Nanobody recognition of a death-on-curing family toxin

The target is a death-on-curing family toxin of a type II toxin-antitoxin system from an uncultured Fretibacterium species, possibly one domain of the full protein.

Target sequence: MSSQGIEWLDEEAILDAVLLLQEQYAGDPIGIINLNPIGYVANLAAVSHYYGSDILALAAVIGRSIIQGHPLQDGNKRLGILLMTLFLSENGLRLQASEKEIAETALSLARGTLDFNGLRSWLEAHTCREKIFSEEEG

Starting nanobody: EVQLQASGGGLVQPGGSLRLSCAASGITFGPYLMSWYRQAPGKQREVVATINSFGDTNYQDSVEGRFTISRDMAKNTVYLQMNSLKPEDTAVYFCNAKVLGRRLYEYWGQGTQVTVSS

Predicted structure:
Amino acid sequence: MSSQGIEWLDEEAILDAVLLLQEQYAGDPIGIINLNPIGYVANLAAVSHYYGSDILALAAVIGRSIIQGHPLQDGNKRLGILLMTLFLSENGLRLQASEKEIAETALSLARGTLDFNGLRSWLEAHTCREKIFSEEEG
Amino acid sequence: EVQLQASGGGLVQPGGSLRLSCAASGITFGPYLMSWYRQAPGKQREVVATINSFGDTNYQDSVEGRFTISRDMAKNTVYLQMNSLKPEDTAVYFCNAKVLGRRLYEYWGQGTQVTVSS
């Protein structure tokens, strides 16, 4: 039984996401230059009571921490989007937005023109509950 | 579970075109990387083209400009459009998916034979 009902990202999942991004880069490696945002996201459960069970708020914290915390030399916007998408998916939600909308939102977050509350509101408008057809089928 | 079904191979003359399809089922909404690989007799399997969940694409140098990878999100299908085919493109082509979930899982489709001969 999933304790407390939230599926958290651990460090291995975050590093797997970095590896997935790296496979797209043919030349320069994606380098981790700051482990602190990764460590923060990997231990988000320790501060989860501040957000209750607000999955959208938690996803927003994840995305902001990665995009603004800059753990990678390159690819931070994509990593933030990847981890938000993964966290939402593991918790029964699906991000529904065009590639253009996602890119614009990530850029605004990186530039600081979109704050935490704005990101949470954007996620609320672009997230739906994933239909559950039975895990035995999938 | 993710299942991949590749199709569209065949025999074609040099300069011709083929379109390979890879229909994916069991992919839940999350990050992934879809790829086409190929393996010619006596050679190692090699990556030909990739497309990620952001729509970014990459190509092996020998096929860039001739091959195009694309995705139809409504059909959950990845395509490889192969134009200006050469005898050197003869190989078994495989689709591959890396799917990020609780772990990073890798899945392979069945191969489809592409033969380019005069």
């Amino acid at each position: 039984m999933s304790s407390q009902g939230i599926e958290w990202l651990d460090e291995e999942a975050i590093l797997d996401a970095v590896l997935l991004l790296q496979e797209q880069y043919a030349g320069d490696p994606i380098g981790i230059i700051n482990l602190n945002p990764i460590g923060y996201v990997a231990n988000l459960a320790a501060v989860s009571h501040y957000y209750g069970s607000d999955i959208l708020a938690l996803a927003a914290v994840i995305g902001r921490s990665i995009i603004q915390g800059h753990p990678l030399q390159d690819g931070n916007k994509r990593l933030g989007i990847l981890l938000m998408t993964l966290f939402l998916s593991e918790n029964g939600l699906r991000l529904q937005a065009s590639e253009k909308e996602i890119a614009e939102t990530a850029l605004s977050l990186a530039r600081g023109t979109l704050d935490f509350n704005g990101l949470r509101s954007w996620l609320e408008a672009h997230t739906c509950r994933e239909k559950i057809f039975s895990e035995e089928e999938g | 579970e993710v299942q991949l079904q590749a199709s569209g191979g065949g025999l074609v003359q040099p300069g011709g075109s083929l379109r390979l399809s890879c229909a994916a089922s069991g992919i839940t909404f999350g990050p992934y990387l879809m790829s086409w690989y190929r393996q010619a007799p006596g050679k190692q399997r090699e990556v030909v083209a990739t497309i990620n969940s952001f729509g970014d694409t990459n190509y092996q140098d020998s096929v860039e400009g001739r091959f195009t990878i694309s995705r139809d999100m409504a059909k959950n299908t990845v395509y490889l459009q192969m134009n200006s085919l050469k005898p050197e493109d003869t190989a078994v082509y495989f689709c591959n998916a890396k799917v990020l979930g609780r772990r990073l899982y890798e899945y392979w489709g069945q191969g489809t034979q592409v033969t380019v001969s005069s």

Residues are numbered sequentially along each chain, without an antibody numbering scheme. Nothing here is measured: the structures are computed, and the effect of each mutation is inferred from the modelled interface.

The starting design meets the toxin with all three CDR loops. In CDR1, Phe29 rests against the toxin's Arg94 and Glu130, Pro31 against its Leu82 and Thr85, and Leu33 against its Leu20 and Glu23. In CDR2, Thr50, Asn52, Asp56 and Asn58 surround the toxin's Gln24, while Phe54 covers its Arg78, Ile81 and Leu82, and Asp56 also pairs with that arginine. In CDR3, Lys98 and Arg103 form salt bridges to the toxin's Glu23 and Glu12, with Leu100 and Leu104 lying near its Asp16. This design is the first parent sequence, the best so far against which each variant is compared.

1. With L100I, predicted affinity decreases sharply. The parent's Leu100, in CDR3, nestles against the toxin's helical residues Asp16, Ala17 and Leu86, whereas the variant cannot be placed reliably on the toxin. Isoleucine is similarly hydrophobic but branches closer to the backbone, which suggests that shape matters here.

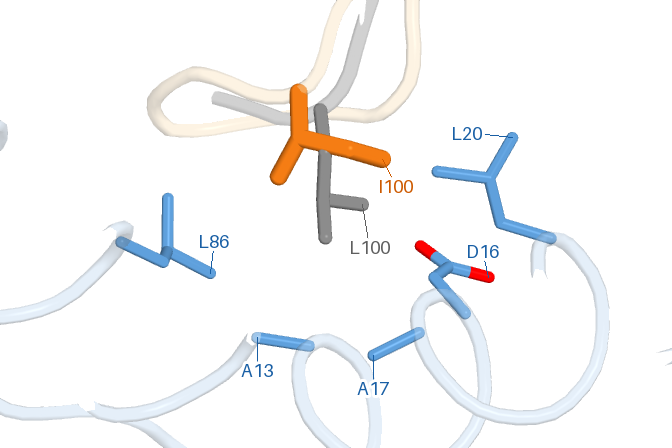
L100I, laid onto the parent's pose near the toxin's Asp16, Ala17, Leu20 and Leu86, with the old side chain gray, the new one orange and toxin residues blue. These views use one predicted model apiece and draw its polar contacts as dashes; the text follows the consensus of the predictions, so the two can differ.

2. The Y32L variant is expected to be a much weaker binder. Tyr32 in CDR1 only grazes the toxin's Leu20, yet with leucine no dependable binding mode emerges. So slight a contact does not explain the loss; the aromatic ring may instead support the loop.

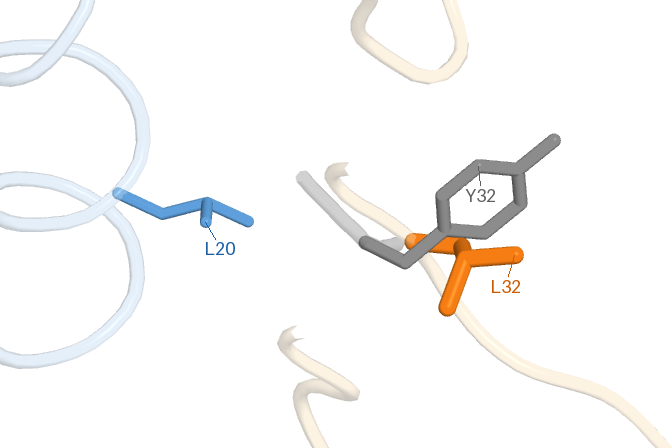
Y32L beside the toxin's Leu20.

3. K98R is predicted to diminish binding. Lys98 in CDR3 both lies against the toxin's Glu23 and forms a salt bridge with it. Arginine keeps the bridge but loses the close fit in this variant, so its broader tip may be harder to accommodate despite the matching charge.

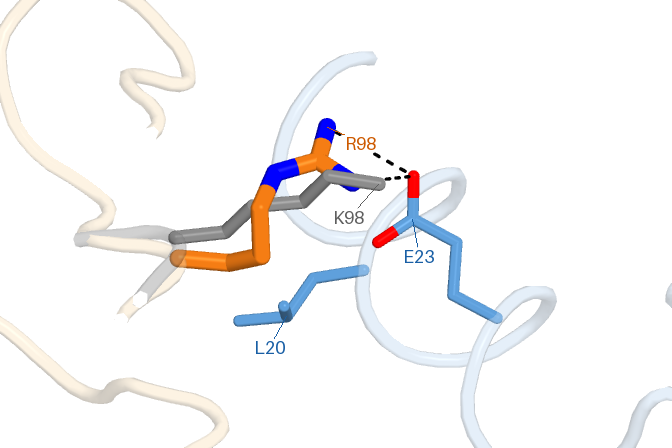
K98R with the toxin's Leu20 and Glu23.

4. S53A gives a far poorer predicted binder. Ser53 in CDR2 has only glancing contact with the toxin's Leu82 and Glu99, but removing its hydroxyl leaves the placement of the nanobody uncertain. The contacts offer little explanation, although a serine hydroxyl can help hold a turn in shape.

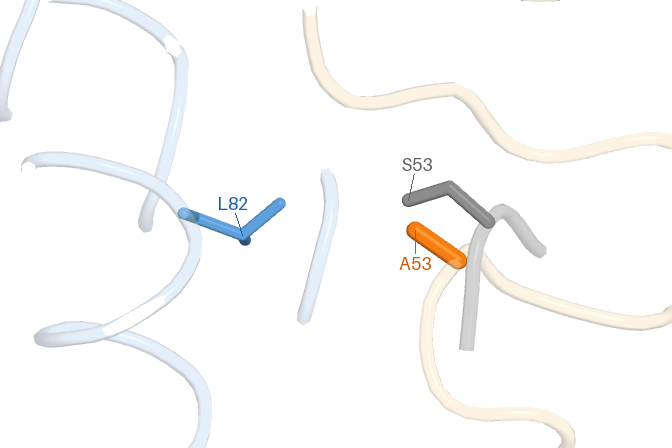
S53A near the toxin's Leu82.

5. The pair P31E/L104A is predicted to diminish binding greatly. In the parent, Pro31 sits against the toxin's Leu82 and Thr85, and Leu104 against its Asp16; the variant has no convincing docked arrangement. A charge facing a largely nonpolar surface and a shortened CDR3 side chain could each be costly, and their effects cannot be separated.

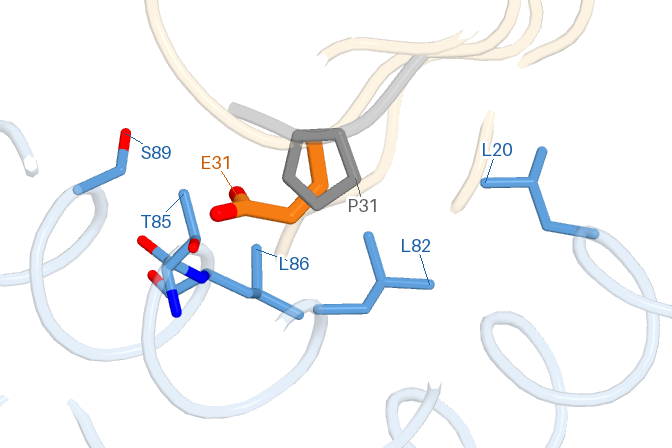
P31E facing the toxin's Leu20, Leu82, Thr85, Leu86 and Ser89.

6. With N58T/G101S, predicted affinity increases. Asn58 hydrogen-bonds to the backbone of the toxin's Gln24, whereas Thr58 fits against that residue. Ser101, like the glycine before it, only brushes the toxin's Leu86 and Glu90. Elsewhere, Asn52 gains a hydrogen bond to the toxin's Gln24, Leu33 shifts from its Leu20 to Gln24, and Arg103 gains a salt bridge to its Asp16. Closer enclosure of the glutamine may help, but neither mutation can be credited alone. This variant becomes the parent sequence.

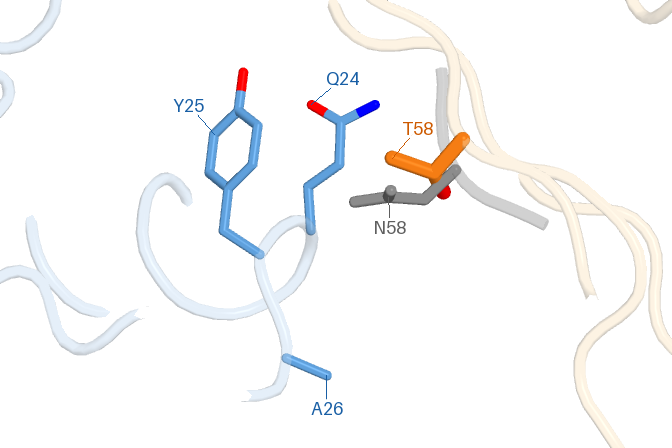
N58T beside the toxin's Gln24, Tyr25 and Ala26.

7. The R102D/R103K variant is expected to be a weaker binder. In the parent's CDR3, Arg102 forms salt bridges with the toxin's Glu7 and Glu90, and Arg103 with its Glu12 and Asp16. Both replacements make only marginal contact, and Leu104 loses touch with the toxin's Leu19. Poorer charge complementarity with this acidic patch is a likely cause, though each mutation's share is unknown.

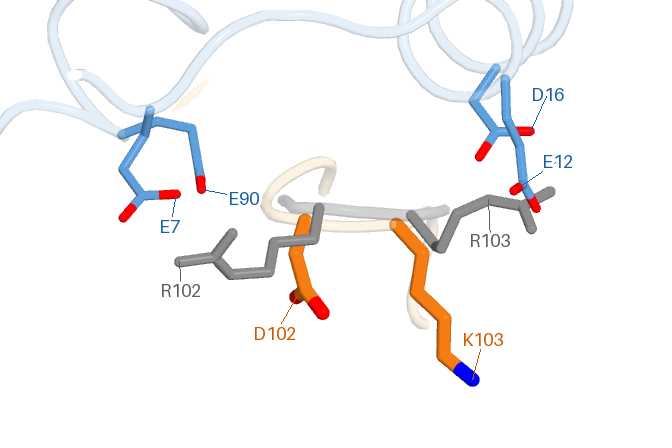
R102D/R103K among the toxin's Glu7, Glu12, Asp16 and Glu90.

8. R102K leaves predicted affinity essentially unchanged. Lysine retains the salt bridge to the toxin's Glu7 and gives up the one to Glu90. Either basic residue appears adequate at this position, and the parent sequence keeps its arginine.

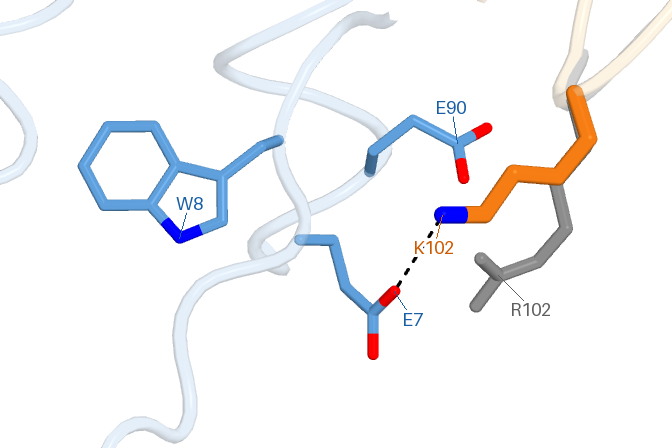
R102K near the toxin's Glu7, Trp8 and Glu90.

9. L100I, now made in the N58T/G101S parent, gives a poorer predicted binder. Isoleucine keeps leucine's contacts with the toxin's Ala17, Leu20 and Leu86 but loses Asp16. Leu104 also draws away from the toxin's Leu19 and Leu20, and Arg102 from its Glu90, although Leu33 regains its Leu20. As in variant 1, the altered branching seems to unsettle the seating of CDR3.

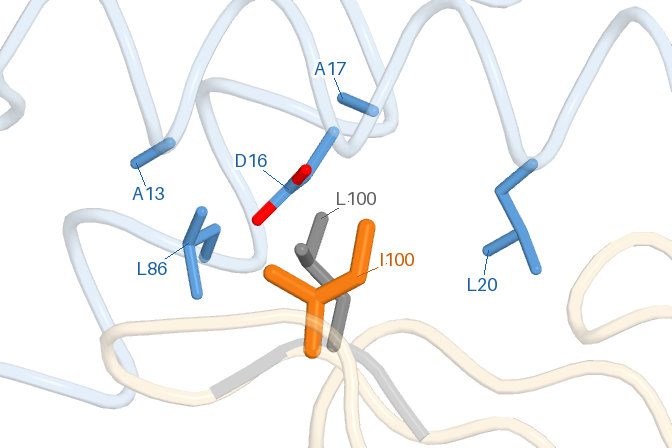
L100I with the toxin's Ala13, Asp16, Ala17, Leu20 and Leu86.

10. F54L is predicted to boost binding. The CDR2 phenylalanine spans the toxin's Arg78, Ile81 and Leu82, while leucine contacts only the hydrophobic pair. Leu33 now reaches the toxin's Leu20 as Leu104 leaves it, and Thr58 reaches its Tyr25. The smaller side chain may let neighboring residues settle more closely. F54L is carried into the parent sequence.

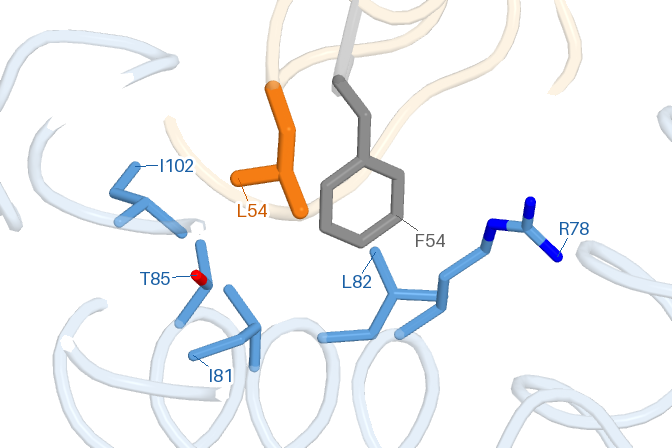
F54L against the toxin's Arg78, Ile81, Leu82, Thr85 and Ile102.

11. R102K, made in this new parent, yields about the same predicted affinity. Here Arg102 has no persistent contact with the toxin, and lysine merely skims its Ala13, Asp16 and Glu90. The salt bridges from this position therefore look dispensable, and the mutation is not retained.

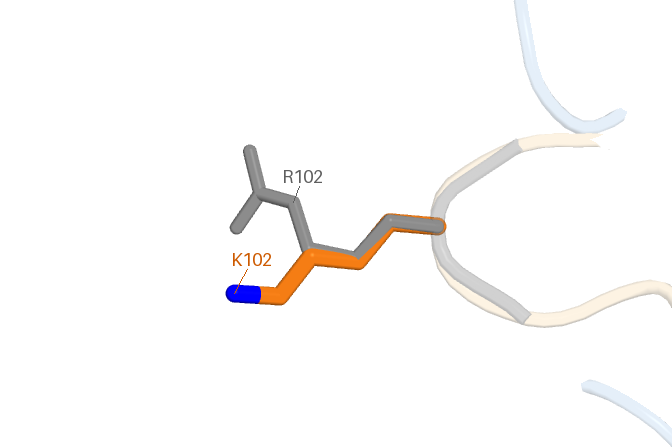
R102K, with no toxin residue close enough to be drawn.

12. The T57L variant is expected to bind about as well as the parent. Both threonine and leucine at this CDR2 position lie at the fringe of the toxin's Gln24, and a new contact between Asp56 and the toxin's Arg78 brings no evident benefit. The added hydrophobic surface seems to find little to cover, so Thr57 stays.

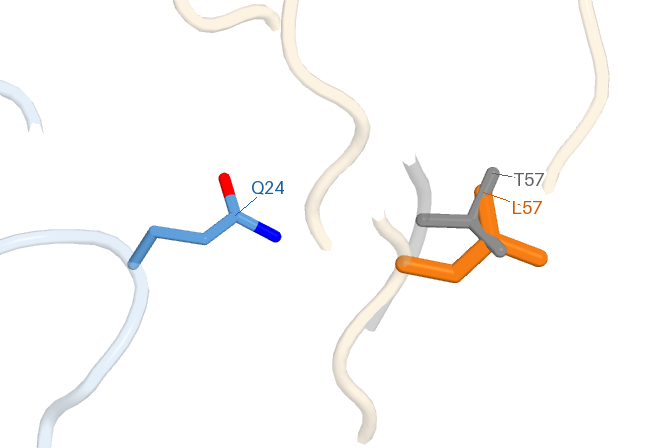
T57L near the toxin's Gln24.

13. With P31S/K98R, predicted affinity decreases markedly. Pro31 lies across the toxin's Leu82, Thr85 and Leu86, but serine reaches only Leu82. Arg98 this time preserves both the close contact and the salt bridge with the toxin's Glu23. Leu54 loses the toxin's Leu82 and Asp56 its hydrogen bond to Tyr25, while Leu100 and Leu104 gain its Leu20. Losing proline's rigid, nonpolar ring is a plausible cost, but K98R is unfavorable alone in variant 3 and may contribute.

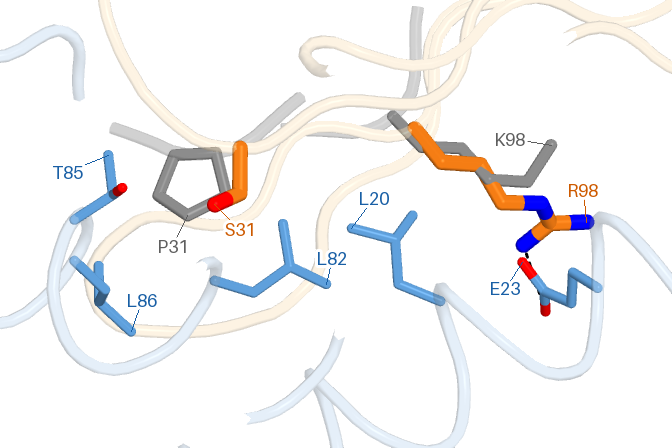
P31S/K98R with the toxin's Leu20, Glu23, Leu82, Thr85 and Leu86.

14. L33Y gives a much poorer predicted binder. Leu33 in CDR1 fits against Leu20, Glu23 and Gln24 on one toxin helix, and the tyrosine variant finds no trustworthy position on the target. A long aromatic side chain is probably too bulky for this space.

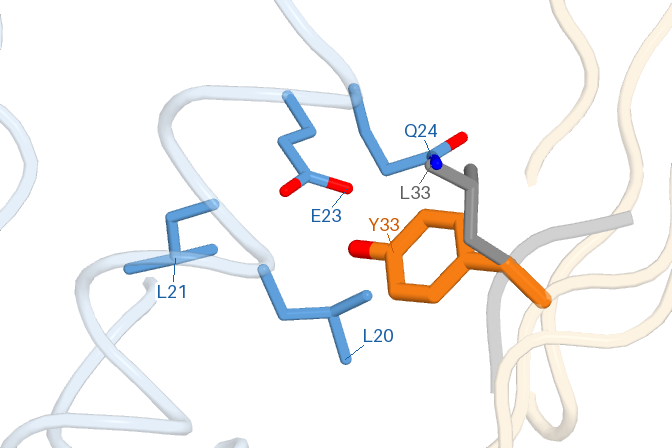
L33Y facing the toxin's Leu20, Leu21, Glu23 and Gln24.

15. The D56G variant is expected to be a stronger binder. Glycine keeps the backbone hydrogen bond to the toxin's Gln24 and drops aspartate's hydrogen bond to Tyr25. Leu54 moves from the toxin's Ile81 and Leu82 to its Ile102, Phe29 gains its Ser89, Leu100 gains its Leu20, and Leu33 loses its Glu23. Glycine's flexibility, or the removal of a charge, may allow CDR2 to seat more comfortably. D56G joins the parent sequence.

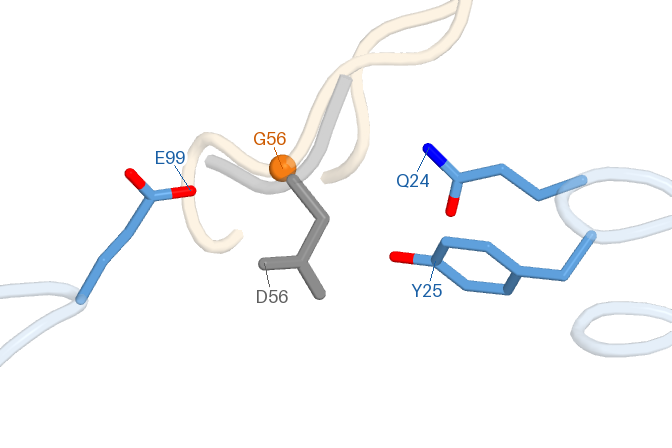
D56G near the toxin's Gln24, Tyr25 and Glu99.

16. L33Y, made in the Gly56 parent, is predicted to diminish binding severely. Tyrosine contacts the toxin's Leu20 and Gln24 just as leucine does, but Thr50 and Asn52 lose their hydrogen bonds to that glutamine, and Phe29 parts from the toxin's Ser89. This fits the crowding inferred in variant 14: the ring seems to keep its own contacts at its neighbors' expense.

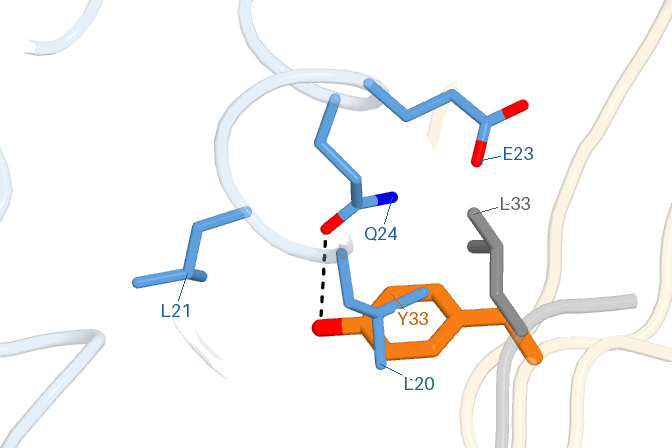
L33Y with the toxin's Leu20, Leu21, Glu23 and Gln24.

17. With I51D, predicted affinity decreases steeply. Ile51 in CDR2 scarcely meets the toxin's Gln24, and aspartate makes no lasting contact. Thr50 loses its hydrogen bond to that glutamine and Phe29 its contact with the toxin's Ser89, although Ser101 gains a hydrogen bond to its Glu90. This isoleucine usually points into a nanobody's core, so a charge here may distort the base of the loop.

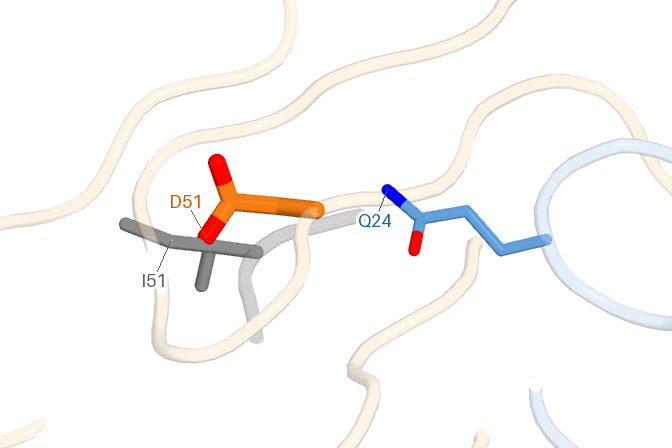
I51D near the toxin's Gln24.

18. F29Q makes no appreciable difference to predicted binding. Phe29 in CDR1 leans on the toxin's Ser89, Arg94 and Glu130. Glutamine gives up Ser89, keeps the others, and hydrogen-bonds to Glu130 and the backbone of the toxin's Leu93. Arg103 trades the toxin's Asp16 for Asp10, and Leu104 loses its Leu20. Gains and losses appear to balance, and Phe29 remains.

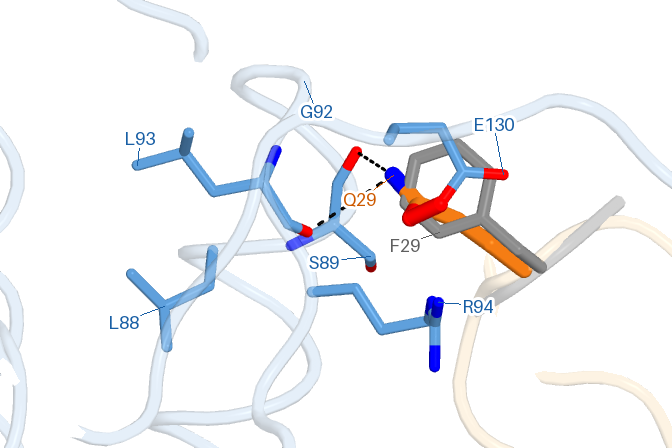
F29Q among the toxin's Ser89, Leu93, Arg94 and Glu130.

The best design overall is variant 15, which carries F54L/D56G/N58T/G101S. It is expected to be a much stronger binder than the starting design, and its interface is modelled with confidence.

Final nanobody: EVQLQASGGGLVQPGGSLRLSCAASGITFGPYLMSWYRQAPGKQREVVATINSLGGTTYQDSVEGRFTISRDMAKNTVYLQMNSLKPEDTAVYFCNAKVLSRRLYEYWGQGTQVTVSS

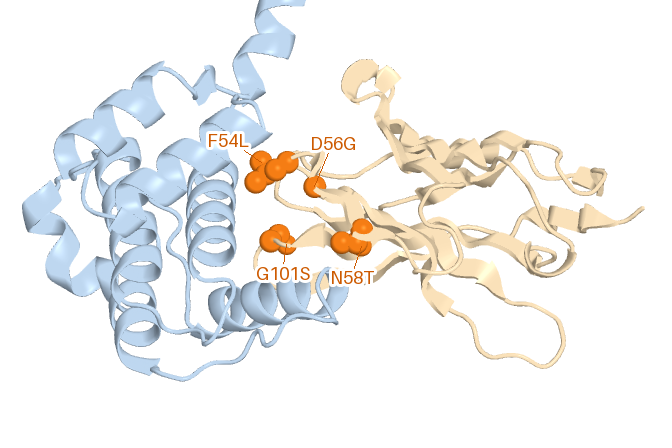
The whole final complex, with the toxin pale blue, the nanobody pale orange and the side chains that differ from the start shown as orange spheres.

The predictions favor a binder that covers the toxin's helical surface around Leu20, Leu82 and Leu86 with modestly sized nonpolar side chains. Leucine is preferred to isoleucine at binder position 100 and to tyrosine at 33. Pro31 and Leu104 also appear worth keeping, though they are changed only alongside other mutations. The toxin's Gln24 is the polar focus, receiving hydrogen bonds from the binder's Thr50, Asn52 and Gly56 backbone, with Thr58 alongside. Less bulk is favored in this loop, with leucine at 54 and glycine at 56.

Toward the toxin's acidic residues, the predictions favor lysine at binder position 98, facing Glu23, and support keeping Arg103 by Glu12 and Asp16. There is more latitude at 102 (arginine or lysine), 57 (threonine or leucine) and 29 (phenylalanine or glutamine). They argue against extra bulk at 33, loss of positive charge from the CDR3 tip, and replacing Tyr32, Ile51 or Ser53 merely because they make little contact, since these residues may hold the binding loops in shape.